Client: The site on quinol monooxygenase YgiN, from Actinomycetota, poses a mixed problem. A greasy patch of methionine, leucine, isoleucine and phenylalanine lies beside arginines and acidic residues, with a proline-rich loop at its edge. A binder has to fill the first without leaving the charges of the second unanswered. The starting binder is a nanobody, numbered here straight along its chain.

Target sequence: MHVMIRSKVGAEHVERSLELLREVYAELDRVRPERLRYASYQLDDKVTFVAFAEMDGPEVLRPLEAFQRYRAALDEFCEDPPELTMLDEVGSYGFR
Starting nanobody: EVQLVESGGGLVQAGGSLGLSCSASGLTVSDNDMGWYRQAPGKQREFVARILYNGTTYYADTVKGRFTISRDNAKNTVYLQMNSLKPEDTAVYYCSSSLFGVPRYWGQGTLVTVSS

The predicted pose of the binder on its target:
């Protein structure tokens, strides 16, 4: 499955959000889950974050403690709930 | 197809209690992260409570100590017990099922009105 996740955090929470995201990627580097592609981007407004994920199902991310801490923090940091969009991949090129 | 149907909303006096239910079909509540959100008129939908597949619970600060999320896996149902209700708890309450901690499926909502 391919998903896009969009989160907008309060400006006072941006630095903590980045810290938590760095912990997520440190955990991913250690665990190296199979069949996962995951990328996170901060938009130039600084408060909006977009993530793209490709995986077989949500169970890949569920046991990751840093990911769960990040998602729990977003309940406090976001004014609106994060938005999830299902995607169909049309193509990709030079992605790194 | 996933369907979430909330029930139990109504009018209640401040200080009172009300229990909400969310019946699920098309998914198993014990295999999913389930939650409650609410939306007051003219406001954005806000987080209330979440219960993860492993039973861990989270609450918004505004409801901690007053609200309890639970589930009955045999009935495939999620509950929100609301105690010590305040007029600011007045809202439409939505059940949700989350993917990656992000709400994907929503019910149609049930109205809770707390009179002063």
């Amino acid at each position: 499955m391919h998903v896009m996740i969009r989160s907008k955090v309060g400006a006072e929470h941006v630095e903590r959000s980045l810290e938590l995201l760095r912990e997520v990627y440190a955990e991913l580097d250690r665990v190296r889950p199979e069949r996962l592609r995951y990328a996170s981007y901060q938009l130039d407004d600084k408060v909006t974050f977009v993530a793209f994920a490709e995986m077989d199902g949500p169970e890949v991310l569920r046991p990751l403690e840093a990911f769960q801490r990040y998602r729990a923090a977003l309940d406090e940091f976001c004014e609106d709930p994060p938005e999830l969009t299902m995607l169909d991949e049309v193509g990709s090129y030079g992605f790194r | 197809e996933v369907q979430l149907v909330e029930s139990g909303g109504g009018l209640v006096q401040a200080g009172g209690s009300l229990g909400l239910s969310c019946s699920a079909s098309g998914l198993t509540v014990s295999d999913n992260d389930m939650g409650w959100y609410r939306q007051a008129p003219g406001k954005q939908r806000e987080f209330v409570a979440r219960i993860l597949y492993n039973g861990t619970t989270y609450y918004a600060d505004t409801v901690k100590g007053r609200f309890t999320i639970s589930r009955d896996n045999a009935k495939n149902t999620v509950y929100l017990q609301m105690n010590s209700l305040k007029p600011e708890d007045t809202a439409v309450y939505y059940c949700s099922s989350s993917l990656f901690g992000v709400p994907r499926y929503w019910g149609q909502g049930t109205l809770v009105t707390v009179s002063s």

What is known about how they fit together?

Consultant: All of it is computed: the structures and the rankings are predictions, not measurements. In the starting model, the nanobody's F100, in CDR3, sits in the greasy patch among the target's M1, V3, I5, M55, P58, L61, F67 and L84. Its R50, in CDR2, forms a salt bridge with the target's D75, and its Y53 lies against the target's R62. Framework residues Y37 and W106 rest on the target's P81.

Client: Take F100 in CDR3 first. What does the mutation F100M do?

Consultant: F100M ranks level with the starting design, which stays the current lead. F100 touches eight target residues, most of them greasy. M100 keeps V3, I5, M55 and L61 and adds Y38 and A53. Methionine is also large and nonpolar, which probably explains why it can stand in for the aromatic ring.

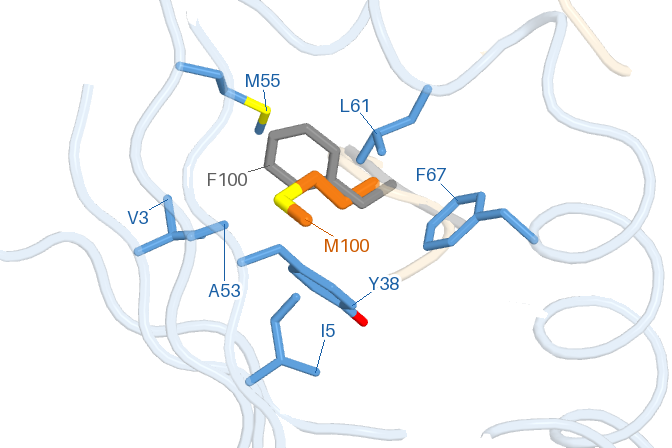
F100M, with the old side chain in gray, the new one in orange and the target's V3, I5, Y38, A53, M55, L61 and F67 in blue. In every panel, a dashed line is a polar contact in that particular model; the description keeps to bonds found in a majority of the models.

Client: And T28S, in CDR1?

Consultant: The calculation sees no real difference, so the current lead is unchanged. Neither T28 nor S28 makes a steady contact with the target. The swap only trims a small polar side chain, so a flat result is unsurprising.

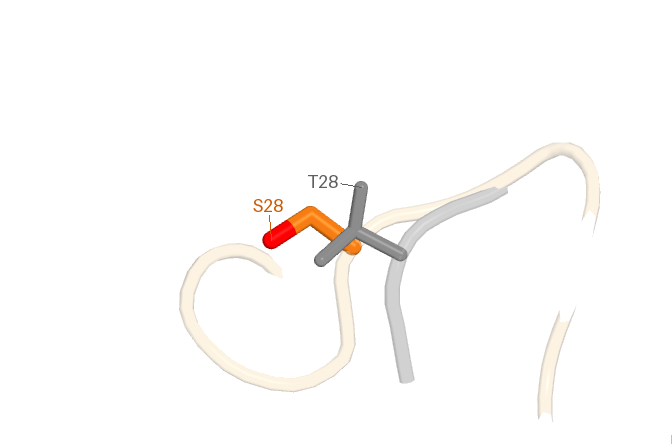
T28S in CDR1, with no target residue close enough to be drawn.

Client: D33 is also in CDR1. How does D33V fare?

Consultant: It ranks lower, and D33 stays in the current lead. D33 makes only slight contact with the target's R62, while V33 has no reliably modelled position. An acidic side chain suits a neighborhood containing arginine, and valine gives up that charge. This may be part of the cost, though the original contact is slim evidence.

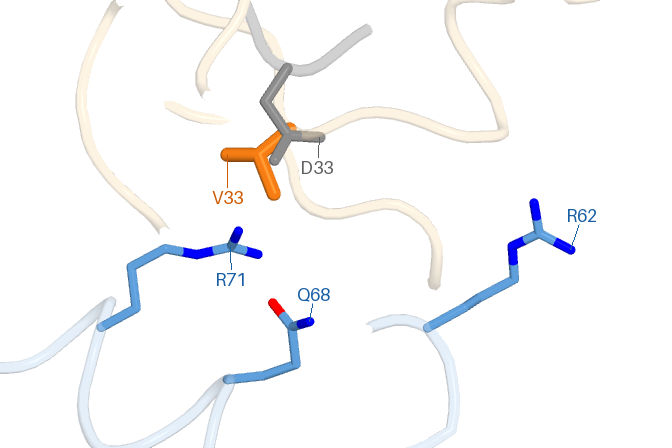
D33V in CDR1, shown with the target's R62, Q68 and R71.

Client: Now L99I, in CDR3.

Consultant: L99I neither gains nor loses, so the current lead keeps L99. That leucine rests against the target's P58 and L84; I99 holds L84 but no longer P58. The two side chains are equally greasy and similar in size, which is probably why the mutant holds level.

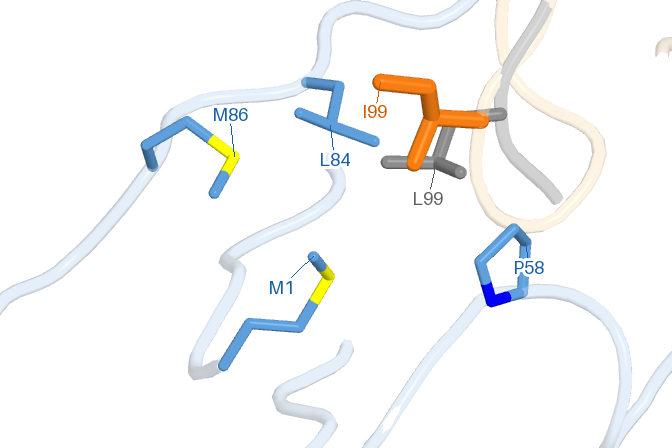
L99I in CDR3, with the target's M1, P58, L84 and M86.

Client: Next is Y53 in CDR2. What about Y53W?

Consultant: Y53W is favored by the calculation and becomes the current lead. Y53 lies against the target's R62; W53 covers both R62 and Q68. Tryptophan's larger aromatic surface likely helps here. Nearby, the nanobody's R50 now also lies against the target's R71, a neighbor of like charge.

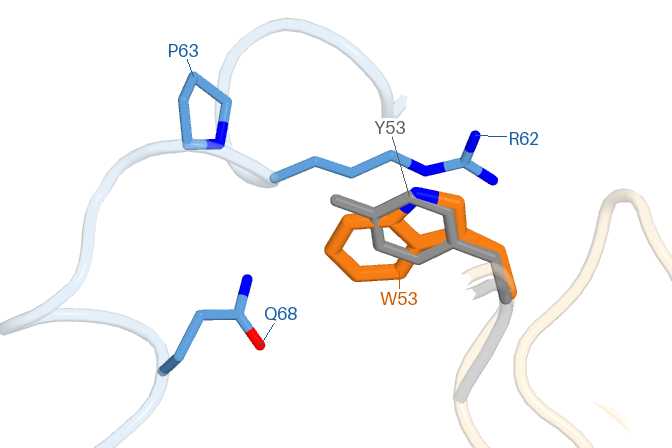
Y53W in CDR2, with the target's R62, P63 and Q68.

Client: What if two CDR2 residues change together, R50H with W53N?

Consultant: The double mutant ranks far lower, and the current lead stands. Before the change, R50 has its salt bridge with the target's D75, and W53 covers R62 and Q68. Neither H50 nor N53 is placed with confidence. Histidine carries less dependable positive charge and asparagine has no aromatic surface, so both swaps could hurt. Nothing here separates their shares.

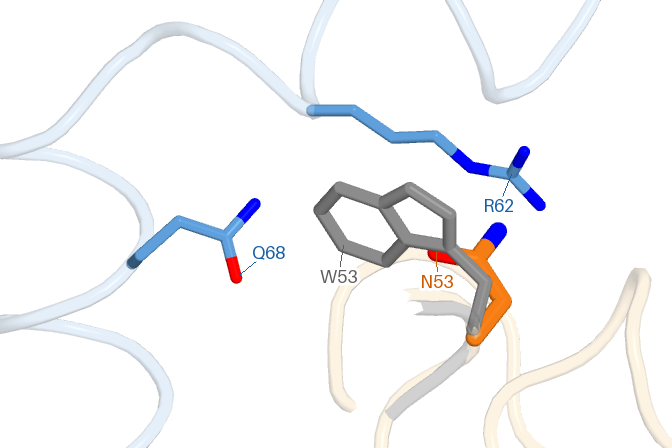
W53N from the double mutant, laid onto the earlier design's pose, with the target's R62 and Q68.

Client: Turn to R104 at the far end of CDR3. Does R104Q help?

Consultant: No, R104Q underperforms in silico, and the current lead keeps R104. The arginine only grazes the target's L84 and M86, and Q104 only grazes L84. Elsewhere, the framework residue Q44 loses its contact with the target's D80. These small shifts don't clearly explain the drop.

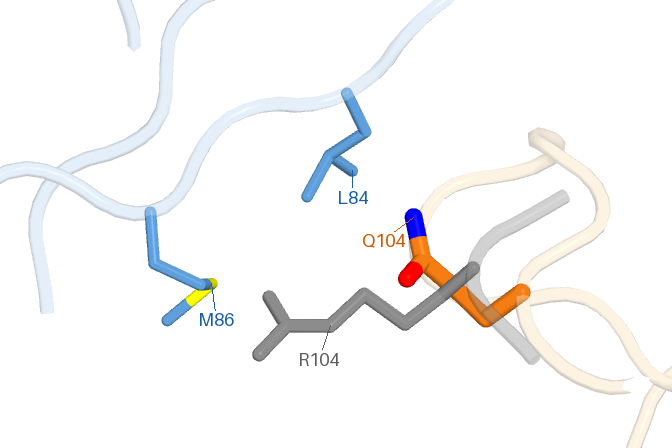
R104Q in CDR3, with the target's L84 and M86.

Client: Y58 is another CDR2 residue. How does Y58L do?

Consultant: Y58L comes out even, so it is not carried forward. Y58 lies on the target's A72, whereas L58 has only light contact with A72 and D75. The nanobody's R50 also moves out of contact with the target's R71. Losing tyrosine's surface while easing that like-charge approach may roughly cancel out.

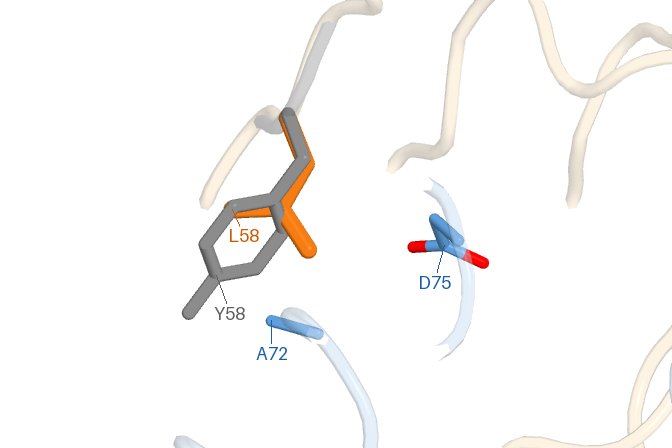
Y58L in CDR2, with the target's A72 and D75.

Client: Then a pair, Y58R in CDR2 with F100N in CDR3.

Consultant: Predicted affinity rises, and this double mutant is the new current lead. R58 still lies on the target's A72 and adds a salt bridge with D75, a natural match of opposite charges. N100 covers less than F100 did: it keeps P58 and L61, touches F67, and gives up M1, V3, M55, G57 and L84. V102 gains contact with the target's R71, while R50 leaves it and G101 loses a backbone hydrogen bond to it. The new salt bridge is a plausible source of the gain, but the pair can't be split.

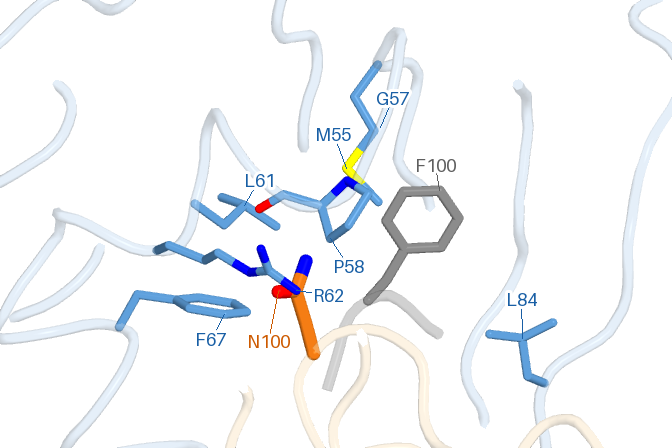
F100N from the double mutant, with the target's M55, G57, P58, L61, R62, F67 and L84.

Client: What about P103A, in CDR3?

Consultant: P103A ranks far lower, so P103 stays in the current lead. The proline has only light contact with the target's P81, P82 and L84, and A103 can't be placed with confidence. Alanine lacks proline's rigid ring, which may matter to the loop's shape. The contacts alone don't account for so large a fall.

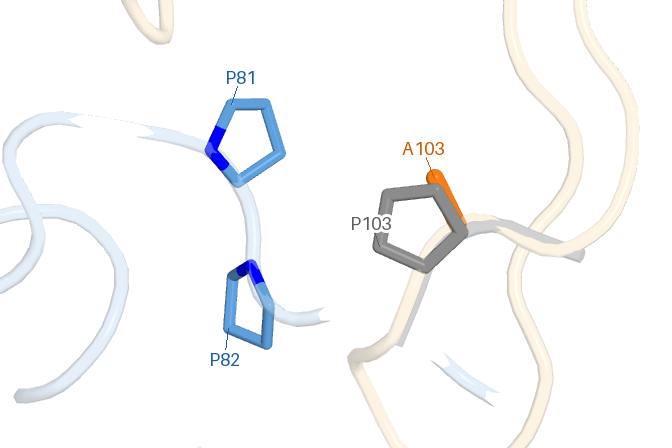
P103A in CDR3, with the target's P81 and P82.

Client: Back to R104, this time as R104I.

Consultant: R104I is strongly disfavored by the calculation, and the current lead is kept. R104 rests against the target's M86, but I104 has no dependable modelled position. Isoleucine might seem suited to a methionine neighbor, yet the prediction says otherwise, and the contacts don't show why.

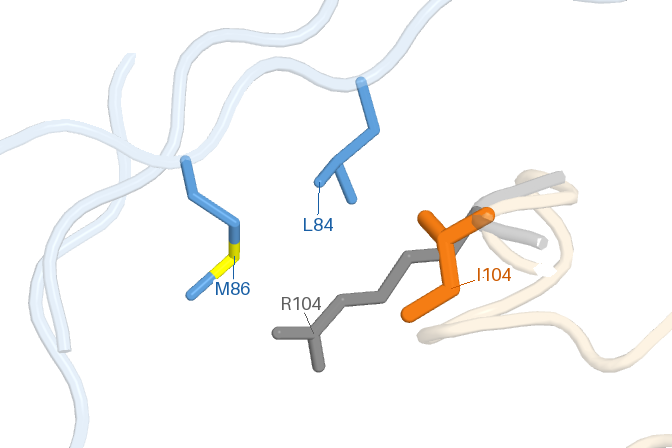
R104I in CDR3, with the target's L84 and M86.

Client: And W53Y, which restores the original CDR2 residue in the newer background?

Consultant: The mutant ranks far lower, and W53 remains. Both side chains lie against the target's R62, so the listed contact survives. R58 even gains a hydrogen bond to the backbone of the target's A72, although the framework residue D61 now sits near E76, a like charge. Tyrosine's smaller aromatic surface may be part of the problem, in line with the earlier Y53W result, but the size of the drop goes beyond what the contacts explain.

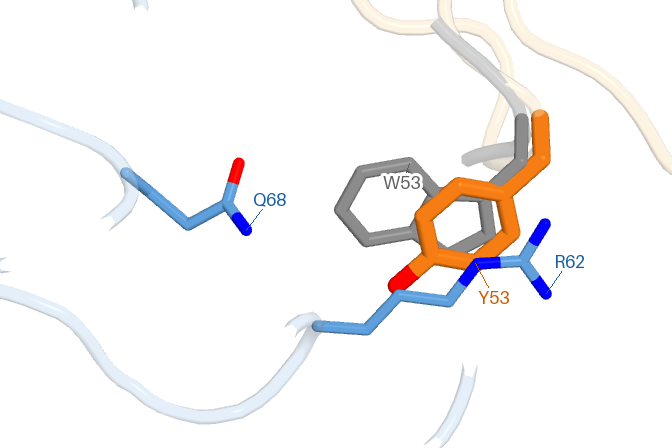
W53Y in CDR2, with the target's R62 and Q68.

Client: Try two aromatics together: R58F and N100F.

Consultant: Predicted affinity falls sharply, and the current lead holds. F58 still lies on the target's A72 but cannot keep R58's salt bridge with D75. F100 regains M1, V3, M55 and L84, keeps P58 and L61, and loses F67. R45 leaves the target's P81, and V102 trades R71 for E83. More greasy contact at position 100 doesn't rescue the pair. The missing charge pairing is a likely cost, though neither mutation is tested alone here.

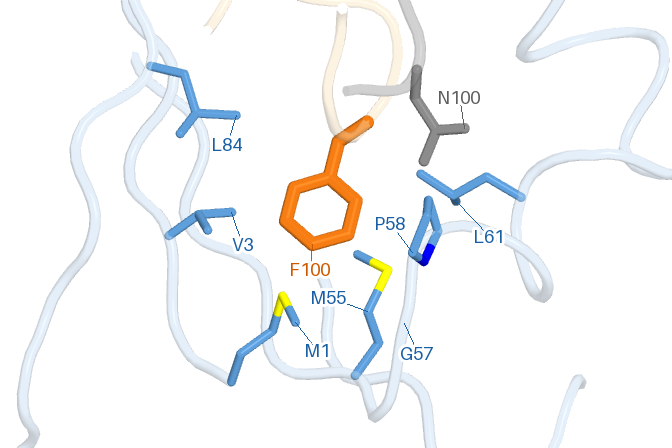
N100F from the double mutant, with the target's M1, V3, M55, G57, P58, L61 and L84.

Client: Now R50K in CDR2, one basic residue for another.

Consultant: R50K outperforms the current lead in silico and takes its place. R50 and K50 both form a salt bridge with the target's D75. The positive charge that suits this acidic partner is therefore kept, but the contacts don't reveal why lysine does better.

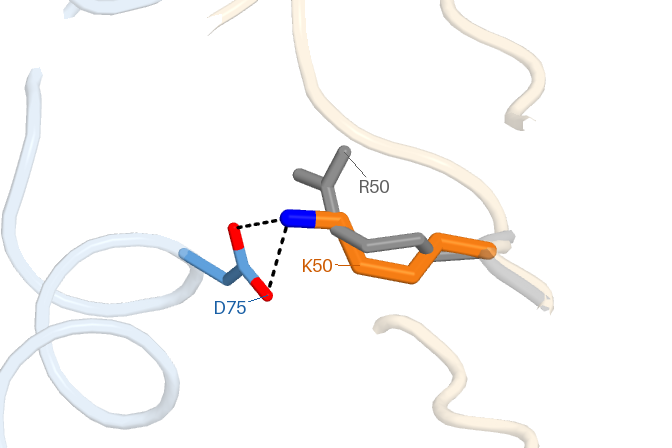
R50K in CDR2, with the target's D75.

Client: P103 again, now as P103E?

Consultant: This mutant ranks far lower, and the current lead keeps its proline. P103 only brushes the target's P81, P82 and L84, and E103 has no trustworthy placement. Glutamate, like alanine, lacks the proline ring, so the loop's shape may again be involved. That remains an inference.

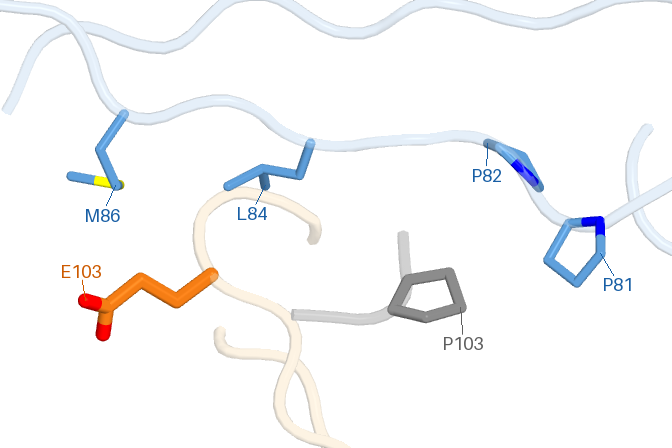
P103E in CDR3, laid onto the earlier design's pose, with the target's P81, P82, L84 and M86.

Client: Does R104Q behave differently now that the rest of the nanobody has changed?

Consultant: It ranks about level this time, so the current lead stays as it is. R104 rests on the target's L84 and M86, and Q104 touches both more lightly. N100 gains a backbone hydrogen bond to the target's R71, which may offset the thinner contact.

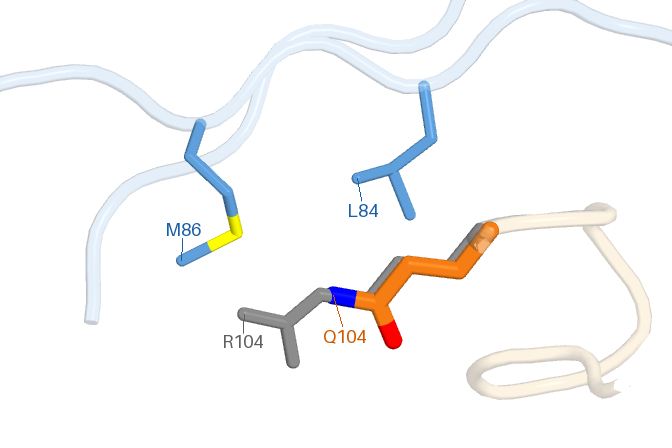
R104Q in the newer background, with the target's L84 and M86.

Client: What of N32G in CDR1 together with R58Y in CDR2?

Consultant: The pair is heavily disfavored by the calculation, and neither mutation is carried forward. N32 and G32 both make only slight contact with the target's R62. R58 has a salt bridge with D75 and a hydrogen bond to the backbone of A72; Y58 keeps only its packing against A72. K50 leans on D75 and G101 gains a backbone hydrogen bond to R71, but L99 loses M55, V102 loses R71, and N100 loses its hydrogen bond to the backbone of P58. Losing R58's charge is a plausible cause, but N32G may contribute.

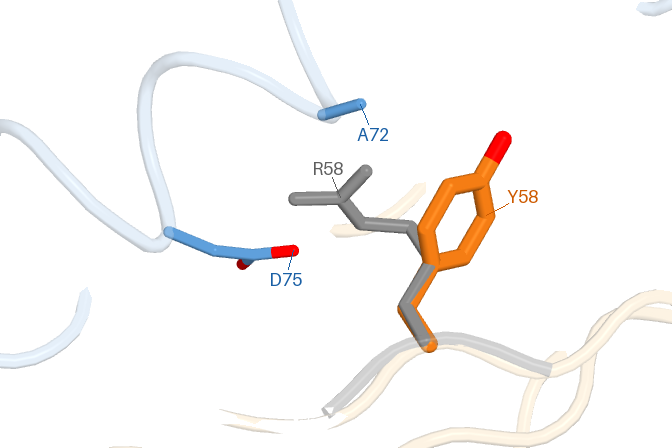
R58Y from the double mutant, with the target's A72 and D75.

Client: R104K would keep the positive charge. How does it rank?

Consultant: Far lower, so R104 stays. K104 rests on the target's L84 and M86 just as R104 does, and N100 gains a backbone hydrogen bond to R71. On contacts alone the two look alike, so the fall is unexplained. Positive charge by itself is evidently not enough at this position.

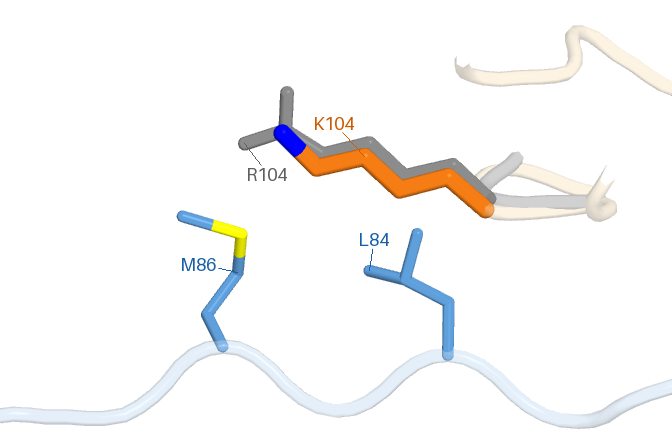
R104K in CDR3, with the target's L84 and M86.

Client: And T28S combined with R104Q?

Consultant: The double mutant ties with the current lead, which is retained. Position 28 has no steady target contact with either residue. Q104 again touches L84 and M86 more lightly than R104. The result matches what each mutation does alone in recent or earlier backgrounds where it ranks level.

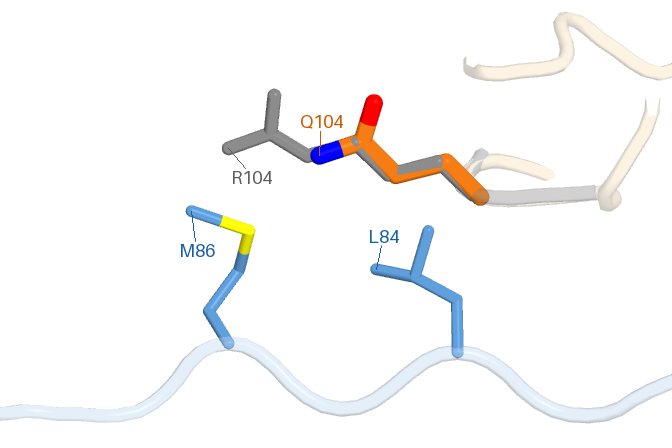
R104Q from the double mutant with T28S, with the target's L84 and M86.

Client: So which design finishes on top?

Consultant: The one carrying R50K, Y53W, Y58R and F100N. It ranks far higher than the starting design, with moderate confidence in its predicted interface.

Final nanobody: EVQLVESGGGLVQAGGSLGLSCSASGLTVSDNDMGWYRQAPGKQREFVAKILWNGTTRYADTVKGRFTISRDNAKNTVYLQMNSLKPEDTAVYYCSSSLNGVPRYWGQGTLVTVSS

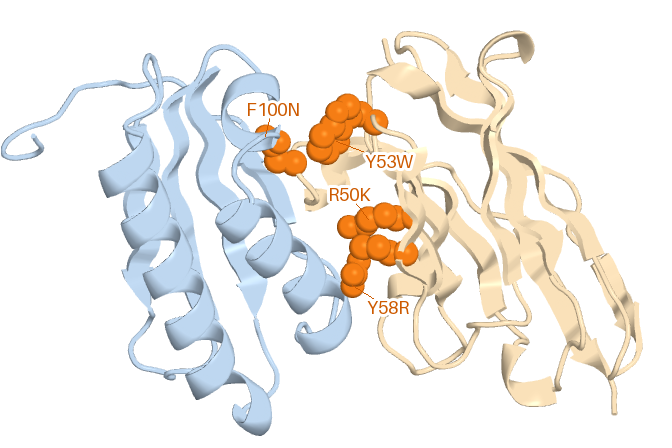
The whole final complex, with the target in pale blue, the nanobody in pale orange and the side chains that differ from the start as orange spheres.

Client: What does this target want from a binder?

Consultant: The predictions favor basic side chains in CDR2 facing the target's D75. At position 50, lysine ranks above arginine. At 58, arginine is in the best design, and both pairs that remove it fall far, though a partner mutation always clouds the credit. At 53, they favor tryptophan over tyrosine beside R62 and Q68.

In CDR3, a greasy residue at 99 suits P58 and L84, with leucine and isoleucine level. Position 100 is more open: phenylalanine and methionine tie early on, while asparagine wins only alongside Y58R. Keep P103, since alanine and glutamate both fall far. Keep R104 too: glutamine ranks lower once and level later, while isoleucine and lysine do much worse.

In CDR1, D33 is preferred to valine, and position 28 tolerates serine. Above all, avoid leaving D75 without a basic partner, and don't assume that more greasy contact, or a matching charge, will be enough by itself.